The surface covered by this nanobody consisted of a β-strand, a neighbouring helix and nearby loops on a glutaredoxin from an unclassified Caudoviricetes phage. All structures and binding outcomes here were computed, so experiments might tell a different story.

Target: MIKTFYTVYTTSAFECPYCKIALDLLRVYGVDFIVKDINIDAGAREEFLAAGHTKVPQCYREDVLIGGSDKLKEHLRMTLVGAQNEAEIERKTKF

Starting nanobody: QVQLQESGGGLVQPGGSLRLSCAASGTIIRYSSMGWYRQAPGKERELVASISNRGRTNYAESVEGRFTISRDNVKNTLYLQMNSLKPEDTAMYYCRDDYYNSWGQGTQVTVSS

Modelled complex:
Amino acid sequence: MIKTFYTVYTTSAFECPYCKIALDLLRVYGVDFIVKDINIDAGAREEFLAAGHTKVPQCYREDVLIGGSDKLKEHLRMTLVGAQNEAEIERKTKF
Amino acid sequence: QVQLQESGGGLVQPGGSLRLSCAASGTIIRYSSMGWYRQAPGKERELVASISNRGRTNYAESVEGRFTISRDNVKNTLYLQMNSLKPEDTAMYYCRDDYYNSWGQGTQVTVSS
């Protein structure tokens, strides 16, 4: 079994609809994720800026950049279509 | 609405231990990424520990090996066990539900000889 985790850089400094979409996707697909809020976590902000990012959300699978919410949606659909997404993990998508 | 209530802070001598609790309502924390943050006077709030929706933990380098984040999904409560406390750990500690972007009001931890 491959253990894959996701990290999402978000902000609480303003309403961020695409951040919410990214979080909803991660929650619905039931993947392992953490959230790093660049407004309230100085370490997360330093990471975000050092990576050259200027917009939220920025989504990662482990240490590999996926991109924003649209890229995350495509990534999750393409990655979790198989048996993990259909038969055994239907519980993960019903939330 | 989501409500988070921290407790368990206090005054402790260096080397001591405290366990913080964060009771949650209006959210089911097992489906969220949760975290403990702290803010010392004159400093920015910083992440101390996080726990993913599946229980994967992550710690700030300054607390790794000394602090342990956990949760009790039956009680819907997040914990932070703090051991080997140092004066530099003195701060207001906050619980956060990352999915709802919700915060508790904080609990003060003071480590002083």

Numbering runs sequentially along each chain, not by an antibody scheme. Initially, binder CDR1 and CDR2 hydrogen-bonded along the target's V31–V35 stretch, CDR3 reached its helix and D37, and framework residues covered its I40. Each candidate was compared with the working design, the best up to that point.

## Candidate 1: Y99V

Y99V in CDR3 made the nanobody more likely to bind, by the model. The tyrosine had lain against target K20, L23, D24 and R27, hydrogen-bonding to D24. Valine kept R27 and reached target F33, suggesting that a compact hydrophobe suited this spot. It became the working design.

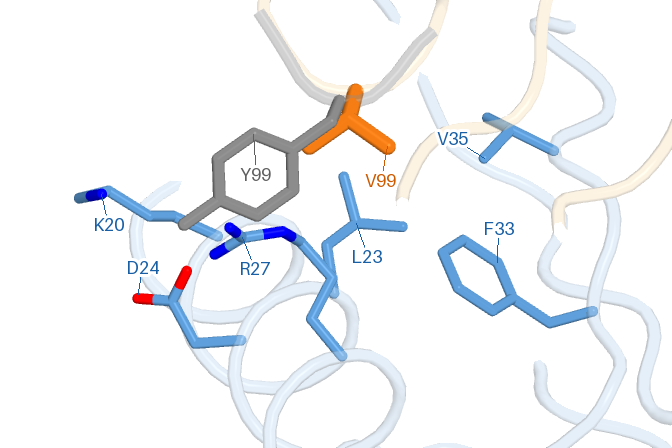
Y99V, with the old side chain gray, the new one orange, and target residues including L23, D24, R27 and F33 blue. Here and below, any dashes link polar atoms that lie close in one sampled model; the text goes by what most predictions agree on, which may be fewer bonds.

## Candidate 2: N101T

With N101T, also in CDR3, predicted binding became more likely again. Asparagine had only grazed target S12 and threonine made no lasting contact, so the interface did not explain the gain. The edit was kept.

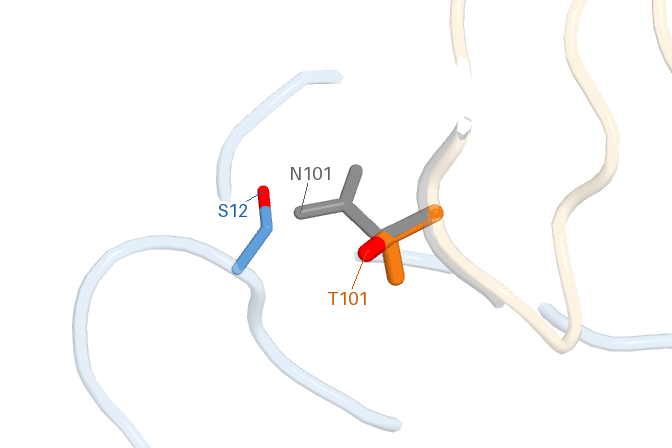
N101T and target S12.

## Candidate 3: S33A+N53T

The model rated S33A+N53T less likely to bind. In CDR1, serine had touched target I34 and V35 and hydrogen-bonded to the V35 backbone, which alanine's side chain cannot do. In CDR2, threonine preserved asparagine's bonds to the target's V31 and F33 backbone. The missing hydroxyl at 33 was a plausible cause, though not isolated, and both edits were dropped.

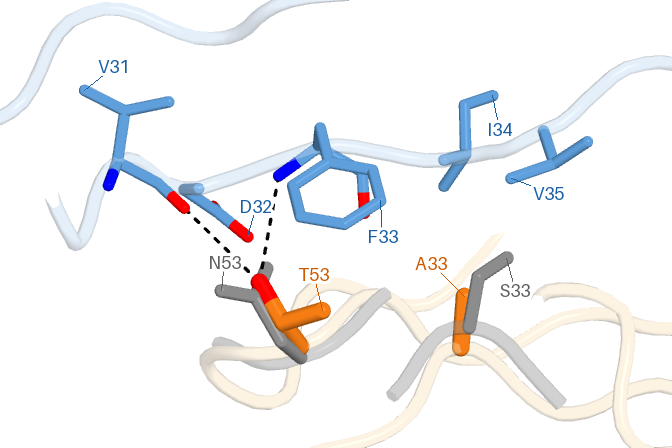
S33A+N53T with target V31 through V35.

## Candidate 4: I51Q+Y100M

I51Q+Y100M left the modelled chance of binding about the same. Before and after, CDR2 position 51 merely brushed target I34, and CDR3 position 100 target R27. Such marginal contacts probably mattered little, and the working design stood.

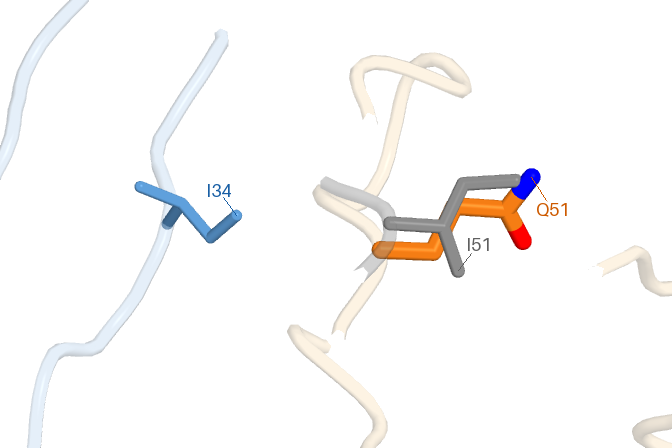
I51Q beside target I34.

## Candidate 5: S52H+R54K

S52H+R54K in CDR2 was far less likely to bind, by the model. Serine had hydrogen-bonded to target D32 and touched I34, while arginine had bonded to the target's G30 backbone. The variant could not be placed reliably and was discarded. Histidine may have crowded the strand, but either edit could have been responsible.

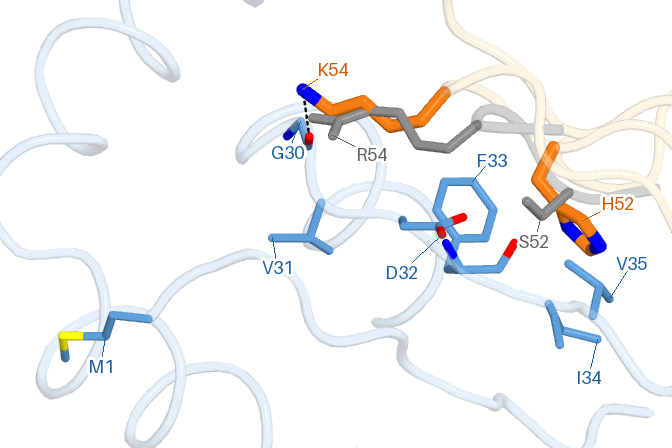
S52H+R54K with target residues including G30, D32 and I34.

## Candidate 6: D98Y

After D98Y in CDR3, the predicted likelihood of binding fell sharply. Aspartate had rested against target V35, whereas tyrosine gave no dependable complex. The ring may have been too large, or the negative charge may have mattered. D98 stayed.

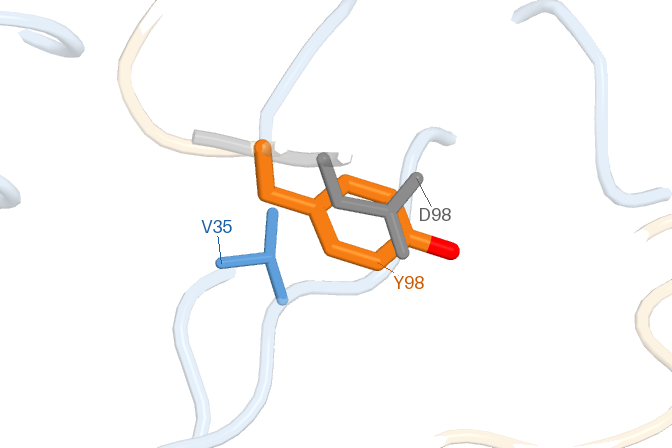
D98Y near target V35.

## Candidate 7: R54G+Y100D

R54G+Y100D came out more likely to bind in the model. Glycine gave up arginine's bond to the target's G30 backbone but bonded to target D32 through its own backbone, and binder R56 gained a salt bridge with target E62. Aspartate at 100 lost tyrosine's faint contact with target R27. A more flexible CDR2 may have settled better, although neither edit was tested alone. Both were carried forward.

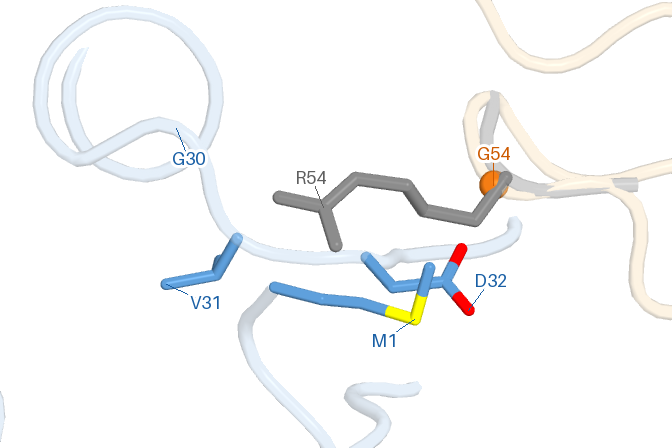
R54G with target residues including G30, V31 and D32.

## Candidate 8: N53D

N53D made binding much less likely, by the model. This CDR2 asparagine had hydrogen-bonded to the backbone of target V31 and F33; with aspartate, no credible binding arrangement emerged. Aspartate lacks the amide's hydrogen-bond donor and would bring negative charge near target D32, either of which could explain the loss. It was rejected.

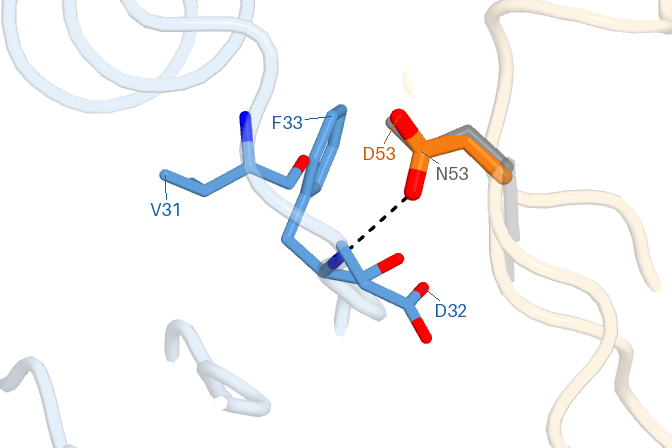
N53D with target V31, D32 and F33.

## Candidate 9: S32Y

The model judged S32Y in CDR1 far less likely to bind. Serine's hydrogen bond to target R27 became a packing contact. Binder D98 gained a salt bridge to that arginine, but binder V99 lost target F33 and binder R56 lost target E62. The bulky ring apparently shifted the interface, and it was not kept.

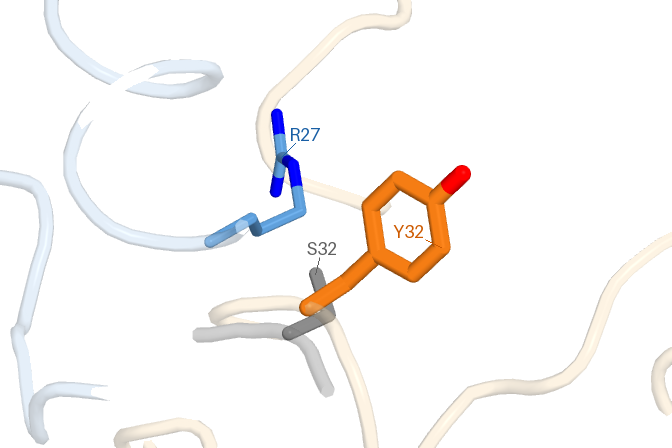
S32Y beside target R27.

## Candidate 10: V99D

For V99D, the computed prospect of binding dropped steeply. Valine had by then nestled against target L23, R27 and F33, while aspartate yielded no trustworthy placement. Burying a carboxylate where both tyrosine and valine had offered nonpolar surface was probably costly, despite the nearby arginine. V99 remained.

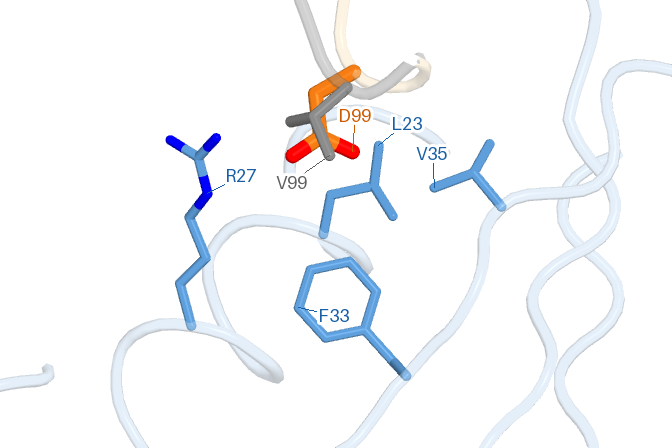
V99D, overlaid on the working design's pose, with target L23, R27, F33 and V35.

## Candidate 11: N53A

N53A was less likely to bind, according to the model. Alanine still touched target F33 and bonded to it backbone to backbone, but the side-chain hydrogen bonds were gone, as was binder R56's bridge to target E62. The amide seemed useful here, though losing it hurt less than replacing it with a charge. N53 was retained.

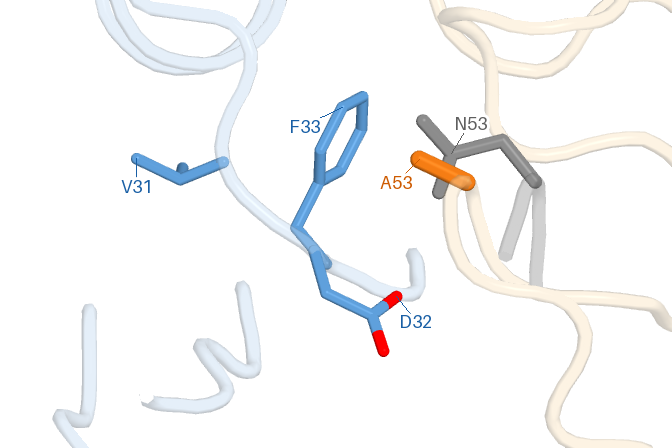
N53A with target V31, D32 and F33.

## Candidate 12: S32T

S32T made no real difference to the predicted likelihood of binding. Threonine lost serine's hydrogen bond to target R27 and formed no steady replacement, implying that the bond was dispensable. The working design was unchanged.

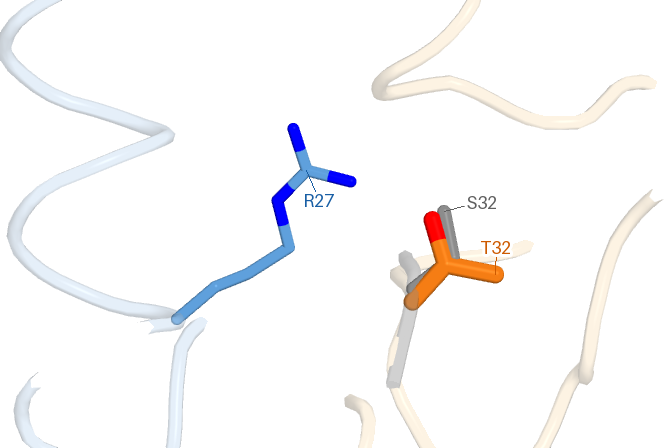
S32T near target R27.

## Candidate 13: D98R

By the model, D98R was far less likely to bind. Aspartate's contact with target V35 gave way to an unresolved binding mode. Like tyrosine, arginine added bulk and removed the negative charge, so the two explanations remained entangled. It was discarded.

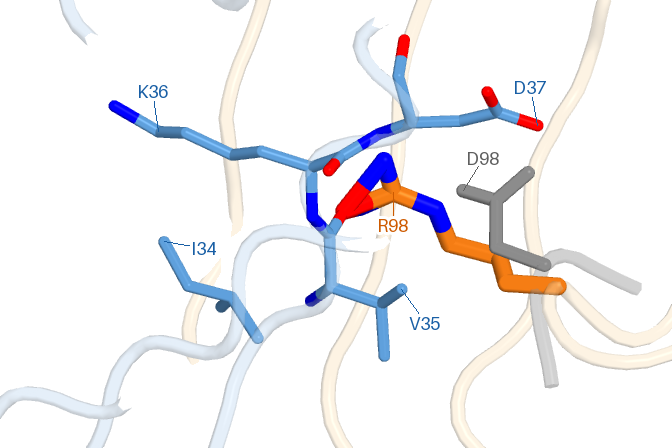
D98R with target I34, V35, K36 and D37.

## Candidate 14: I29W+S32G

I29W+S32G in CDR1 raised the modelled likelihood of binding. Isoleucine had made no steady contact, whereas tryptophan lay against target R27, and glycine gave up serine's bond to that arginine. Binder Y31 reached target G30 and binder L47 formed a backbone bond with target I40, while some strand packing was lost. Aromatic rings suit arginine's flat, charged end, and glycine may have let the loop adjust. The pair was kept, with the credit undivided.

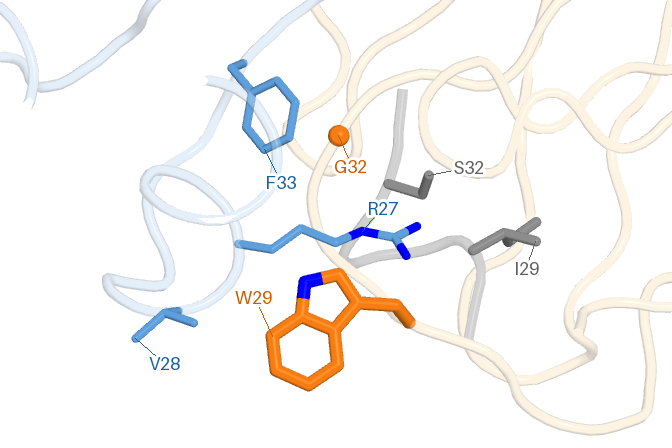
I29W+S32G, with the old binder overlaid on the new pose, and target R27, V28 and F33.

## Candidate 15: W29Y+N58M

W29Y+N58M proved much less likely to bind in the model. Tyrosine still met target R27, with a smaller ring. In CDR2, methionine kept asparagine's contact with target K36 and added I34, but lost the hydrogen bond to target D41. Either the ring or the bond could have mattered, and neither edit was adopted.

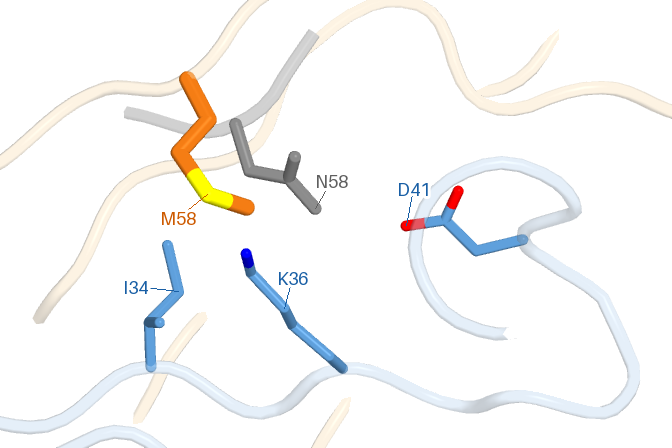
N58M with target I34, K36 and D41.

## Candidate 16: S52Q+R96Y

With S52Q+R96Y, predicted binding became far less likely. Serine had hydrogen-bonded to target D32, and the CDR3 arginine had formed a salt bridge with target D37. The variant had no reliable docked position and was dropped. Crowding at 52, the lost charge pair, or both could have been responsible.

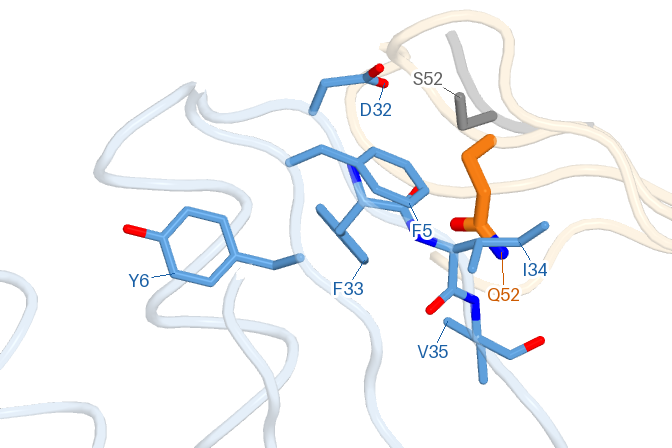
S52Q, overlaid on the working design's pose, with target residues including F5, D32 and I34.

## What the predictions favored

The best design was candidate 14, carrying I29W+S32G+R54G+Y99V+Y100D+N101T. By the model, it was far more likely to bind than the starting nanobody.

Final nanobody: QVQLQESGGGLVQPGGSLRLSCAASGTIWRYGSMGWYRQAPGKERELVASISNGGRTNYAESVEGRFTISRDNVKNTLYLQMNSLKPEDTAMYYCRDDVDTSWGQGTQVTVSS

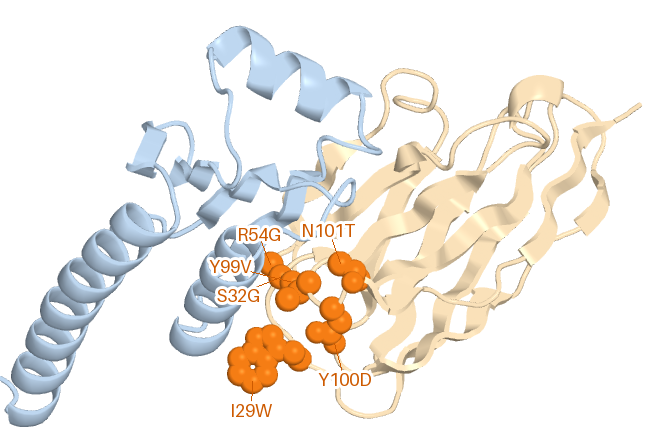
The final complex, with the target pale blue, the binder pale orange and changed side chains as orange spheres.

Along the target's strand, the predictions favored small polar binder residues: S33 for the V35 backbone, and S52 and N53 beside D32, with G54 adding a backbone bond. At the target's L23, R27 and F33 patch, they favored compact, nonpolar V99. Target R27 was also flanked by the binder's aromatic W29 and Y31 and acidic D97 and D100.

Elsewhere, binder R56, N58 and R96 complemented target E62, D41 and D37 respectively, while binder Y37 and W103 covered target I40. These roles rested on modelled contacts or paired edits rather than isolated tests.

The clearest things to avoid in the binder were aspartate at 53 or 99, a bulky ring at 32, and large replacements for D98. Enlarging S52 also looked risky, though it was only tried alongside other edits.